Target, Immunity protein 35 domain-containing protein from Alteromonadales (possibly one domain of it): MKINAERAFKILGDELDKLSKESGCELGVIYEDTIQTKDGWIFFYNSSEFLITGDPMDSLAGNGPVFISREGDVKVLDSGRDWEEQL
Starting nanobody, numbered sequentially rather than by an antibody scheme: QVQLVESGGGLVQPGGSLRLSCVASGFSSDPYLMNWFRQAPGKEREFVAGVDTEDDSGYYADSVKGRFTVSRDDAKNTVYLQMNSLKPEDTGVYYCKRNGGDPSDRLWGQGTQVTVSS

Structures and outcomes alike are computed: each call on binding comes from scoring a predicted interface, not from a measurement.

### Trial 1: L33T

The mutation is in CDR1 of the binder. L33 packs on the target's Q36 and W41, and its backbone hydrogen-bonds to Q36. T33 is predicted to bind far more weakly, so the template stays as it is. The model no longer settles on a placement for the binder, leaving no new contacts to read. A likely reason is that threonine is smaller and more polar, so it offers less greasy surface to W41.

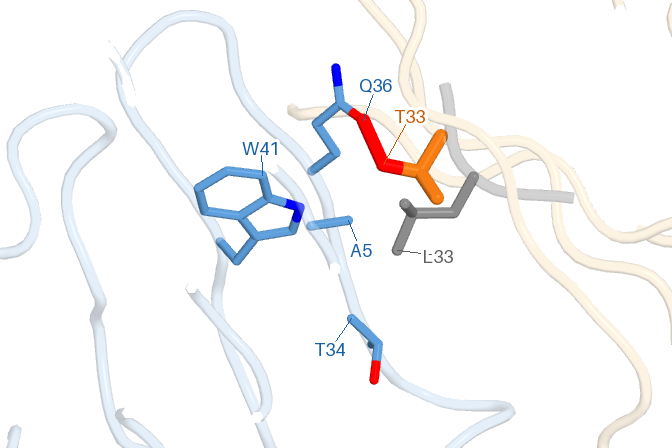
L33T in close-up, old side chain gray, new one orange, and target residues A5, T34, Q36 and W41 blue. Throughout, dashed lines are the polar contacts of just the one model drawn; some don't hold up in repeat predictions, and the text doesn't count them.

### Trial 2: S29D, G58N, N99P

S29 (CDR1) has no steady target contact, and G58 (CDR2) only grazes the target's E6. N99 (CDR3) packs on the target's T34, and its side chain hydrogen-bonds to the T34 backbone. Together, the three mutations are predicted to improve binding, and the triple mutant becomes the template. P99 now packs on E32 and T34, while neighboring G100 gains backbone-to-backbone hydrogen bonds with both. Hydrogen bonds from the binder's D52, S57 and K97 disappear. Proline's rigidity may help hold CDR3 against this strand, but the trial can't separate the three contributions.

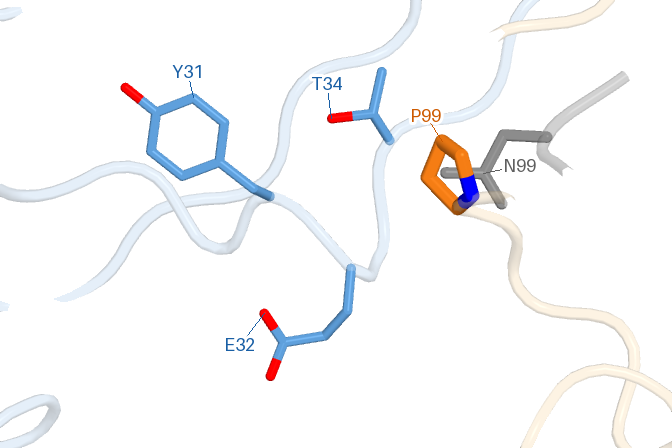
N99P in close-up, with target residues Y31, E32 and T34.

### Trial 3: D52F, S57R

Both positions are in CDR2. In the template, D52 packs on the target's A5 and S57 packs on N4. By the model, the double mutant is much less likely to bind, and the template is kept. No reliable placement comes back, so the new side chains can't be assigned contacts. Both replacements are much larger than the originals, and crowding is a plausible cause, though either one could be responsible.

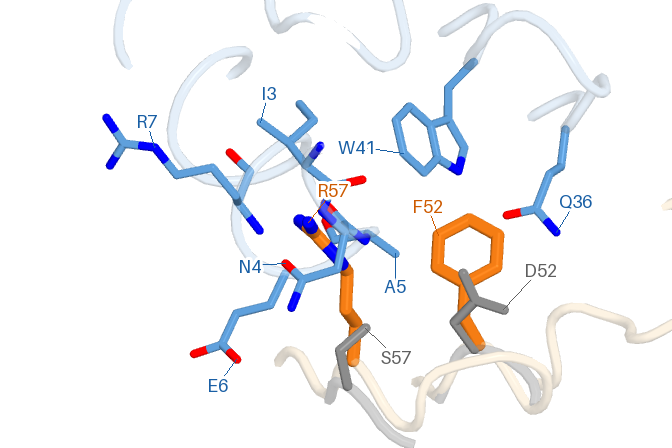
D52F and S57R laid onto the earlier design's pose, with target residues I3, N4, A5, E6, R7, Q36 and W41.

### Trial 4: D55F

D55, also in CDR2, lightly touches the target's N4. Changing it to phenylalanine is predicted to impair binding severely, and the mutation is dropped. The binder's position becomes uncertain in the model. The swap trades a small, charged side chain for a bulky, nonpolar one beside a polar asparagine, which probably suits the spot poorly.

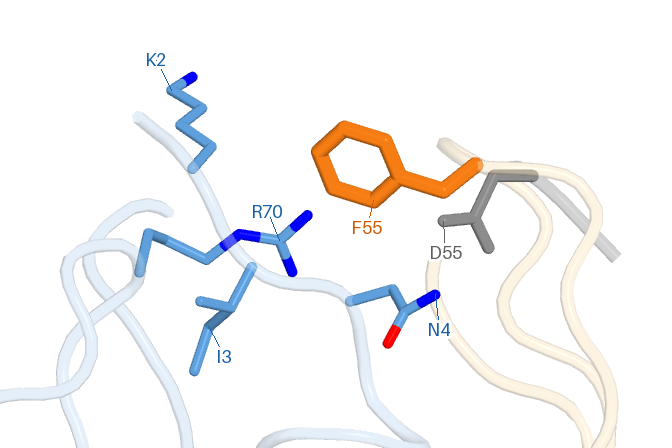
D55F in close-up, with target residues K2, I3, N4 and R70.

### Trial 5: L33F, N35Y

These are two CDR1 mutations. L33 packs on the target's Q36, and N35 makes slight contact with Y31. The pair is predicted to bind far more weakly than the template, which carries on unchanged. Again the model gives no dependable interface. Both new side chains are bulky aromatics, so lack of room is a reasonable guess, but the trial doesn't show which one does the damage.

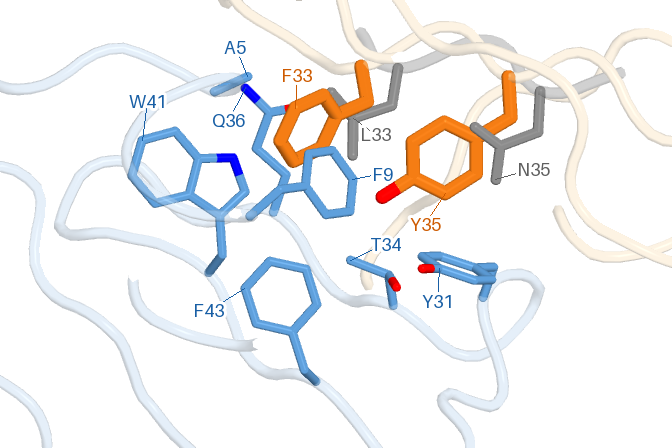
L33F and N35Y in close-up, with target residues A5, F9, Y31, T34, Q36, W41 and F43.

### Trial 6: Y59F

Y59 sits at the end of CDR2 and packs on the target's F9. This mutation removes a single hydroxyl group and keeps the ring. Even so, the model rates the mutant much less likely to bind, and Y59 stays. The predicted placement is lost. The listed packing contact doesn't explain so large a drop; perhaps the hydroxyl has a polar role that the contact doesn't capture.

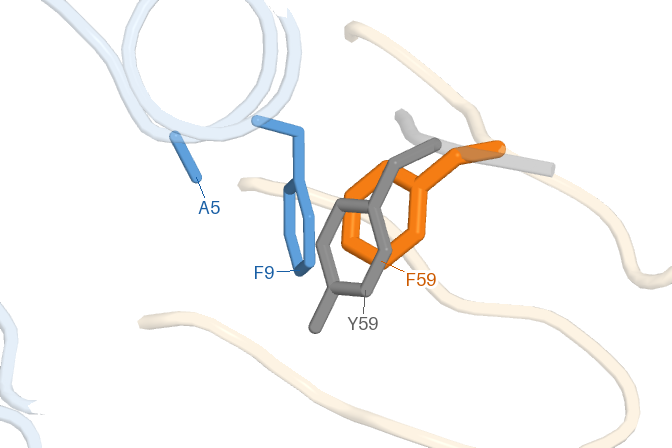
Y59F in close-up, with target residues A5 and F9.

### Trial 7: E54M, P99D, G100Q

E54 (CDR2) forms salt bridges with the target's K2 and R70. In CDR3, P99 packs on E32 and T34, and G100 pairs with those same two residues, backbone to backbone. A severe loss of binding is predicted, so none of the three mutations is carried forward. No trustworthy contacts remain. Methionine can't form a salt bridge, and D99 puts a negative charge near the target's E32; either could contribute, as could G100Q.

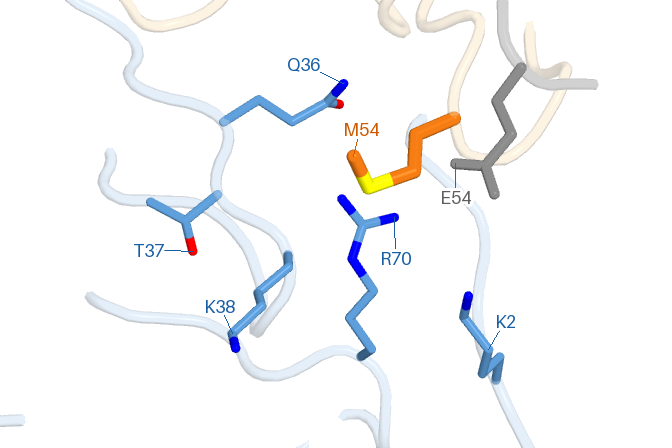
E54M laid onto the earlier design's pose, with target residues K2, Q36, T37, K38 and R70.

### Trial 8: P31D, L33S, Y59W

P31 (CDR1) brushes the target's Q36, L33 packs on Q36, and Y59 packs on F9. With all three changed, the binder is predicted to bind far more weakly, and the template holds. The model can't place it with any certainty. L33S strips away most of a nonpolar side chain, which may matter, but the other two mutations can't be excluded.

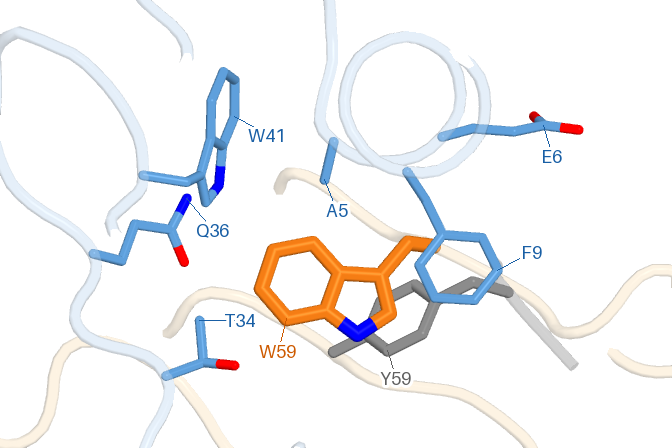
Y59W in close-up, with target residues A5, E6, F9, T34, Q36 and W41.

### Trial 9: P99G

This mutation tests P99 by itself, removing the side chain that packs on the target's E32 and T34. Glycine is predicted to impair binding, plainly but without the collapse seen in several other trials, and P99 is kept. G99 only skims T34 and Q36. Both G100 backbone hydrogen bonds vanish, as does E54's salt bridge with R70. New contacts appear, with L33 on T34 and D52 hydrogen-bonding to Q36 and W41, but they don't seem to compensate. Glycine is more flexible than proline, so the loop may hold its shape less well.

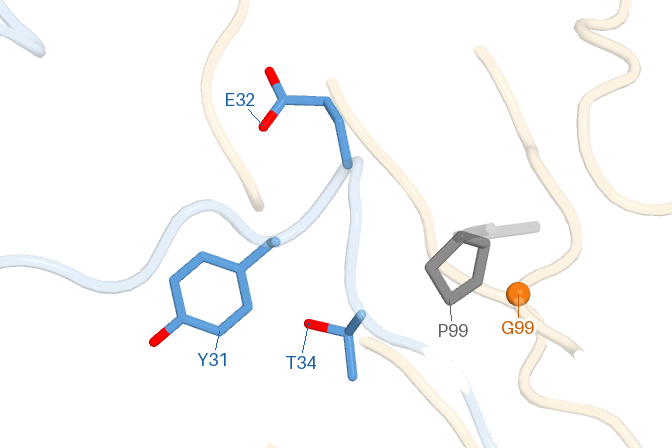
P99G in close-up, with target residues Y31, E32 and T34.

### Trial 10: P31Y, E54W, P99R

In the template, P31 lightly touches the target's Q36, E54 is salt-bridged to K2 and R70, and P99 packs on E32 and T34. The model considers this triple mutant far less likely to bind, and it is set aside. Its interface can't be read with confidence. E54W exchanges a negative charge for a large, neutral ring system opposite two positive residues, a probable handicap, though not one this trial isolates.

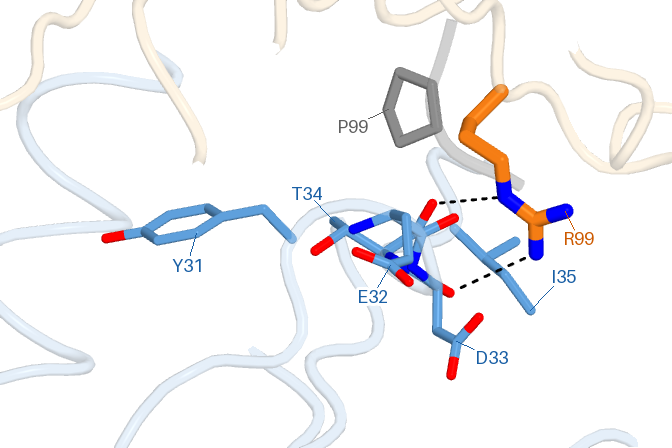
P99R in close-up, with target residues Y31, E32, D33, T34 and I35.

### Trial 11: D55K, S57K, Y59T

All three are CDR2 mutations. D55 grazes the target's N4, S57 packs on N4, and Y59 packs on F9. Predicted binding falls sharply, and the template survives intact. No clear pose emerges. Y59T gives up the aromatic ring that meets F9, while the two lysines add length and positive charge. Any of these changes might be to blame.

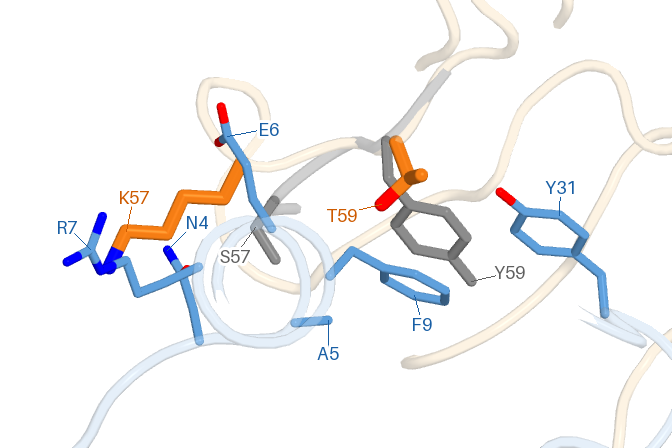
S57K and Y59T laid onto the earlier design's pose, with target residues N4, A5, E6, R7, F9 and Y31.

### Trial 12: S57P

Here S57, which packs on the target's N4, is changed alone. Proline is predicted to bind far more weakly, so serine remains. The model loses its confident view of the complex. Proline has neither serine's hydroxyl nor a free backbone N–H, and it stiffens the chain, so it may disturb this stretch of CDR2.

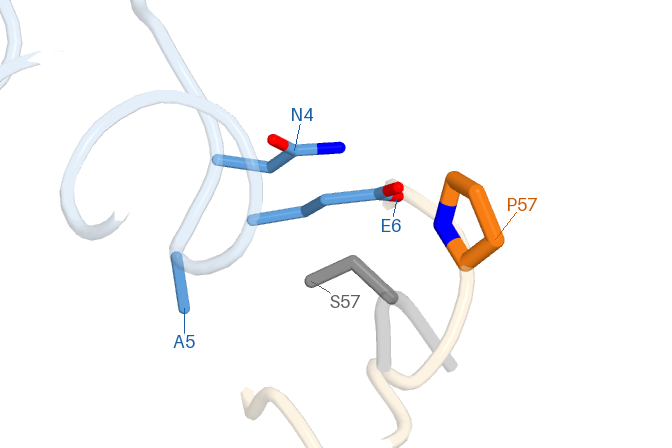
S57P in close-up, with target residues N4, A5 and E6.

### Trial 13: N58A

N58 entered the template in trial 2 and just reaches the target's E6. Alanine in its place is predicted to bind much more tightly, and A58 joins the template. A58 touches E6 no more than N58 did. The visible gain is next door, where the S57 side chain now hydrogen-bonds to the backbone of A5. That one contact hardly accounts for such a large improvement; a small, nonpolar residue may simply sit more easily here than a polar amide.

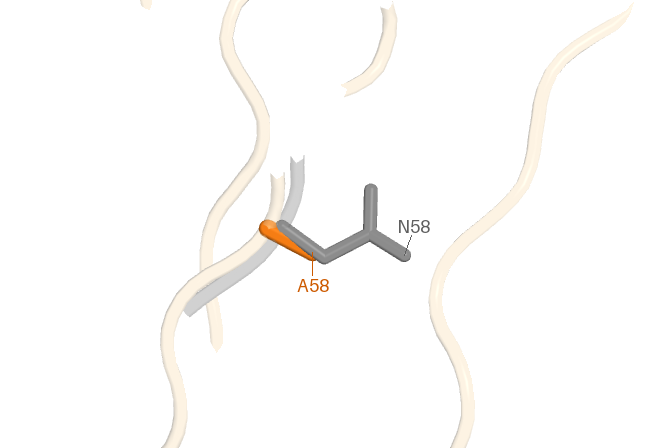
N58A in close-up, with no target residue near enough to be drawn.

### Trial 14: D52F, G100K, R106Y

D52 packs on the target's A5, G100 makes backbone hydrogen bonds with E32 and T34, and R106 (CDR3) has no steady contact in this template. The combination is predicted to impair binding drastically, and it goes no further. The interface is left undefined. Two of the mutations put large side chains where small ones contact the target, so crowding is again a fair suspicion, with no single culprit identified.

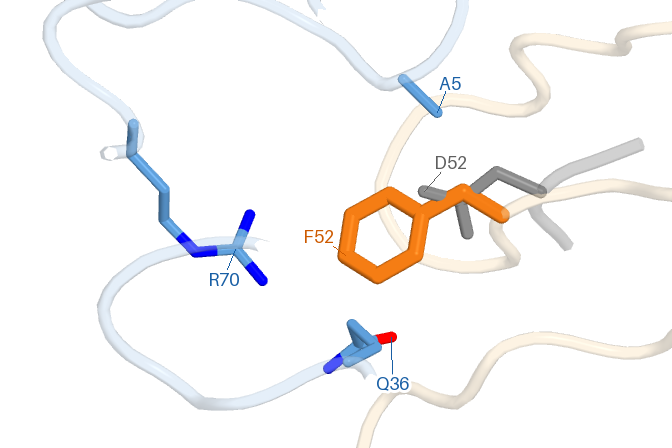
D52F in close-up, with target residues A5, Q36 and R70.

### Trial 15: D30S

D30, in CDR1, has no steady contact with the target. Replacing it with serine leaves predicted binding essentially unchanged, and the template keeps D30. S30 makes no steady contact either, which fits a position that contributes little to this interface.

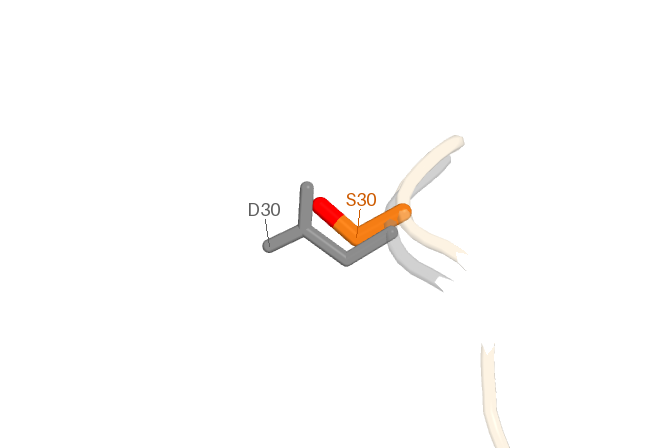
D30S in close-up, with no target residue near enough to be drawn.

### Trial 16: A58K, P99N

A58 skims the target's E6, and P99 packs on E32 and T34. The double mutant is predicted to bind far more weakly, so the template is unchanged. K58 still merely skims E6, despite the opposite charges. N99 packs on T34 and hydrogen-bonds to the backbones of E32 and T34, but G100 loses its bond with E32 and E54 loses its salt bridge with R70. Those losses may outweigh the gains, though the two mutations remain entangled.

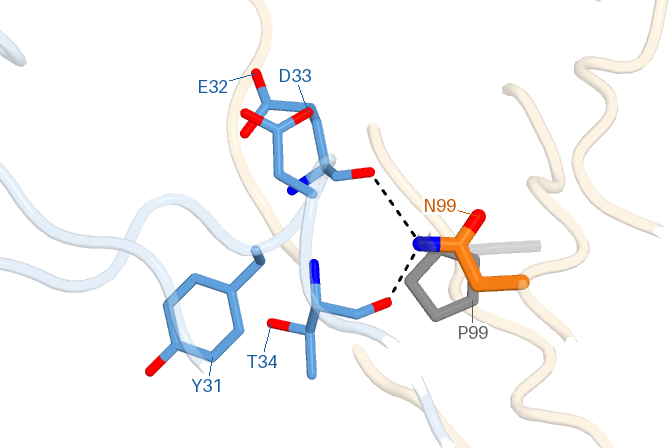
P99N, with the old binder laid onto the new pose and target residues Y31, E32, D33 and T34.

### Trial 17: M34I, D52A

M34 (CDR1) has no steady target contact, while D52 packs on the target's A5. By the model, this pair is more likely to bind, and both mutations enter the template. A52 lightly touches A5 and Q36. The P31 backbone now hydrogen-bonds to Q36, and the D55 side chain does so to N4. Losing a charge beside nonpolar A5 may help, but M34I could share the credit.

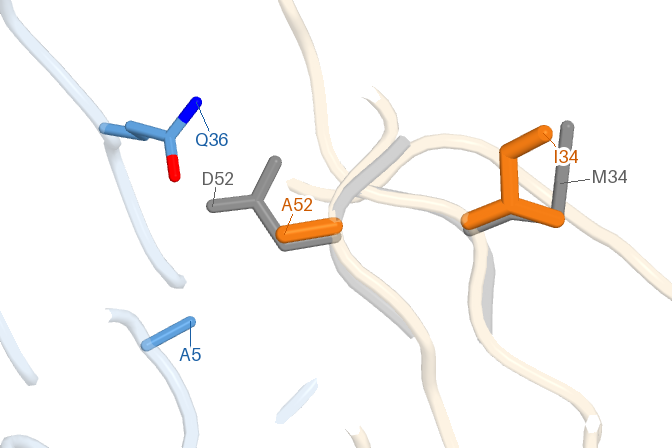
D52A and M34I in close-up, with target residues A5 and Q36.

### Trial 18: A52N, P99N

A52 makes light contact with the target's A5 and Q36, and P99 packs on E32 and T34. Predicted binding drops heavily, and the template stands. N52 packs on A5 and hydrogen-bonds to Q36, N99 bonds to the backbones of E32 and T34, and D30 gains a salt bridge with K38. Against that, the P31–Q36, D55–N4 and G100–E32 hydrogen bonds are lost. The new polar contacts apparently don't make up for them.

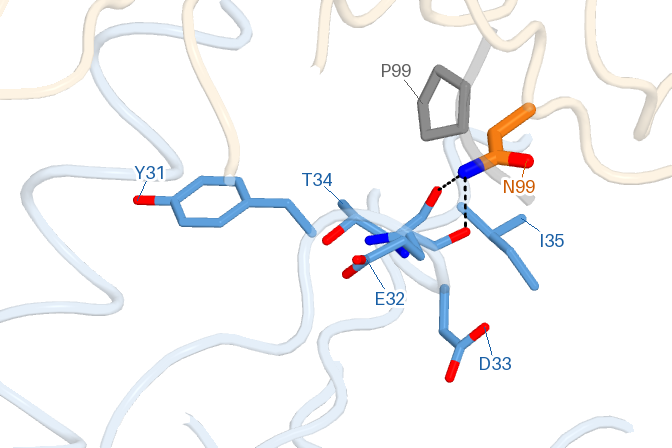
P99N in close-up, with target residues Y31, E32, D33, T34 and I35.

### The final design

The best design overall is the template from trial 17, which differs from the start by S29D, M34I, D52A, G58A and N99P. It is predicted to bind far more tightly than the starting nanobody.

Final nanobody: QVQLVESGGGLVQPGGSLRLSCVASGFSDDPYLINWFRQAPGKEREFVAGVATEDDSAYYADSVKGRFTVSRDDAKNTVYLQMNSLKPEDTGVYYCKRPGGDPSDRLWGQGTQVTVSS

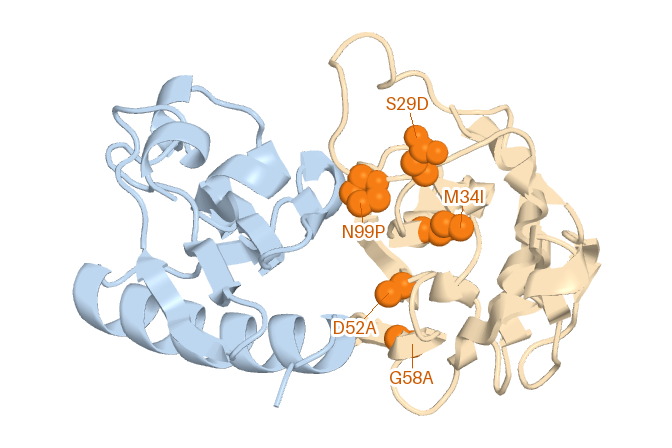
The whole final complex, target pale blue and binder pale orange, with side chains that differ from the start as orange spheres.

### What this target wants from a binder

The predictions favor a CDR3 that lies along the target's 32–34 stretch, with proline at 99 and glycine at 100. P99G alone is predicted to weaken binding, and asparagine at 99 does poorly in company even though it gains hydrogen bonds. Larger residues at 100 fail only in combinations, so that lesson is less certain.

In CDR1, position 33 favors leucine against Q36: threonine fails alone, and serine and phenylalanine fail alongside other mutations. Position 30 tolerates a change to serine.

CDR2 appears the least forgiving. Y59 needs both its ring, to meet F9, and its hydroxyl, since phenylalanine alone is predicted to be much worse. Position 57 favors small, polar serine over proline, and probably over long, positive side chains. Position 55 favors aspartate near N4 and rejects phenylalanine. Position 58 favors alanine over asparagine, while position 52 seems to prefer alanine too, although that gain came together with M34I. A negative charge at 54 suits R70, but its replacements were never tested alone.

What to avoid, then, is bulk in the tight CDR2 positions, loss of the Y59 hydroxyl, and trading P99 for extra hydrogen bonds. On these predictions, keeping the existing network together counts for more than adding new polar contacts.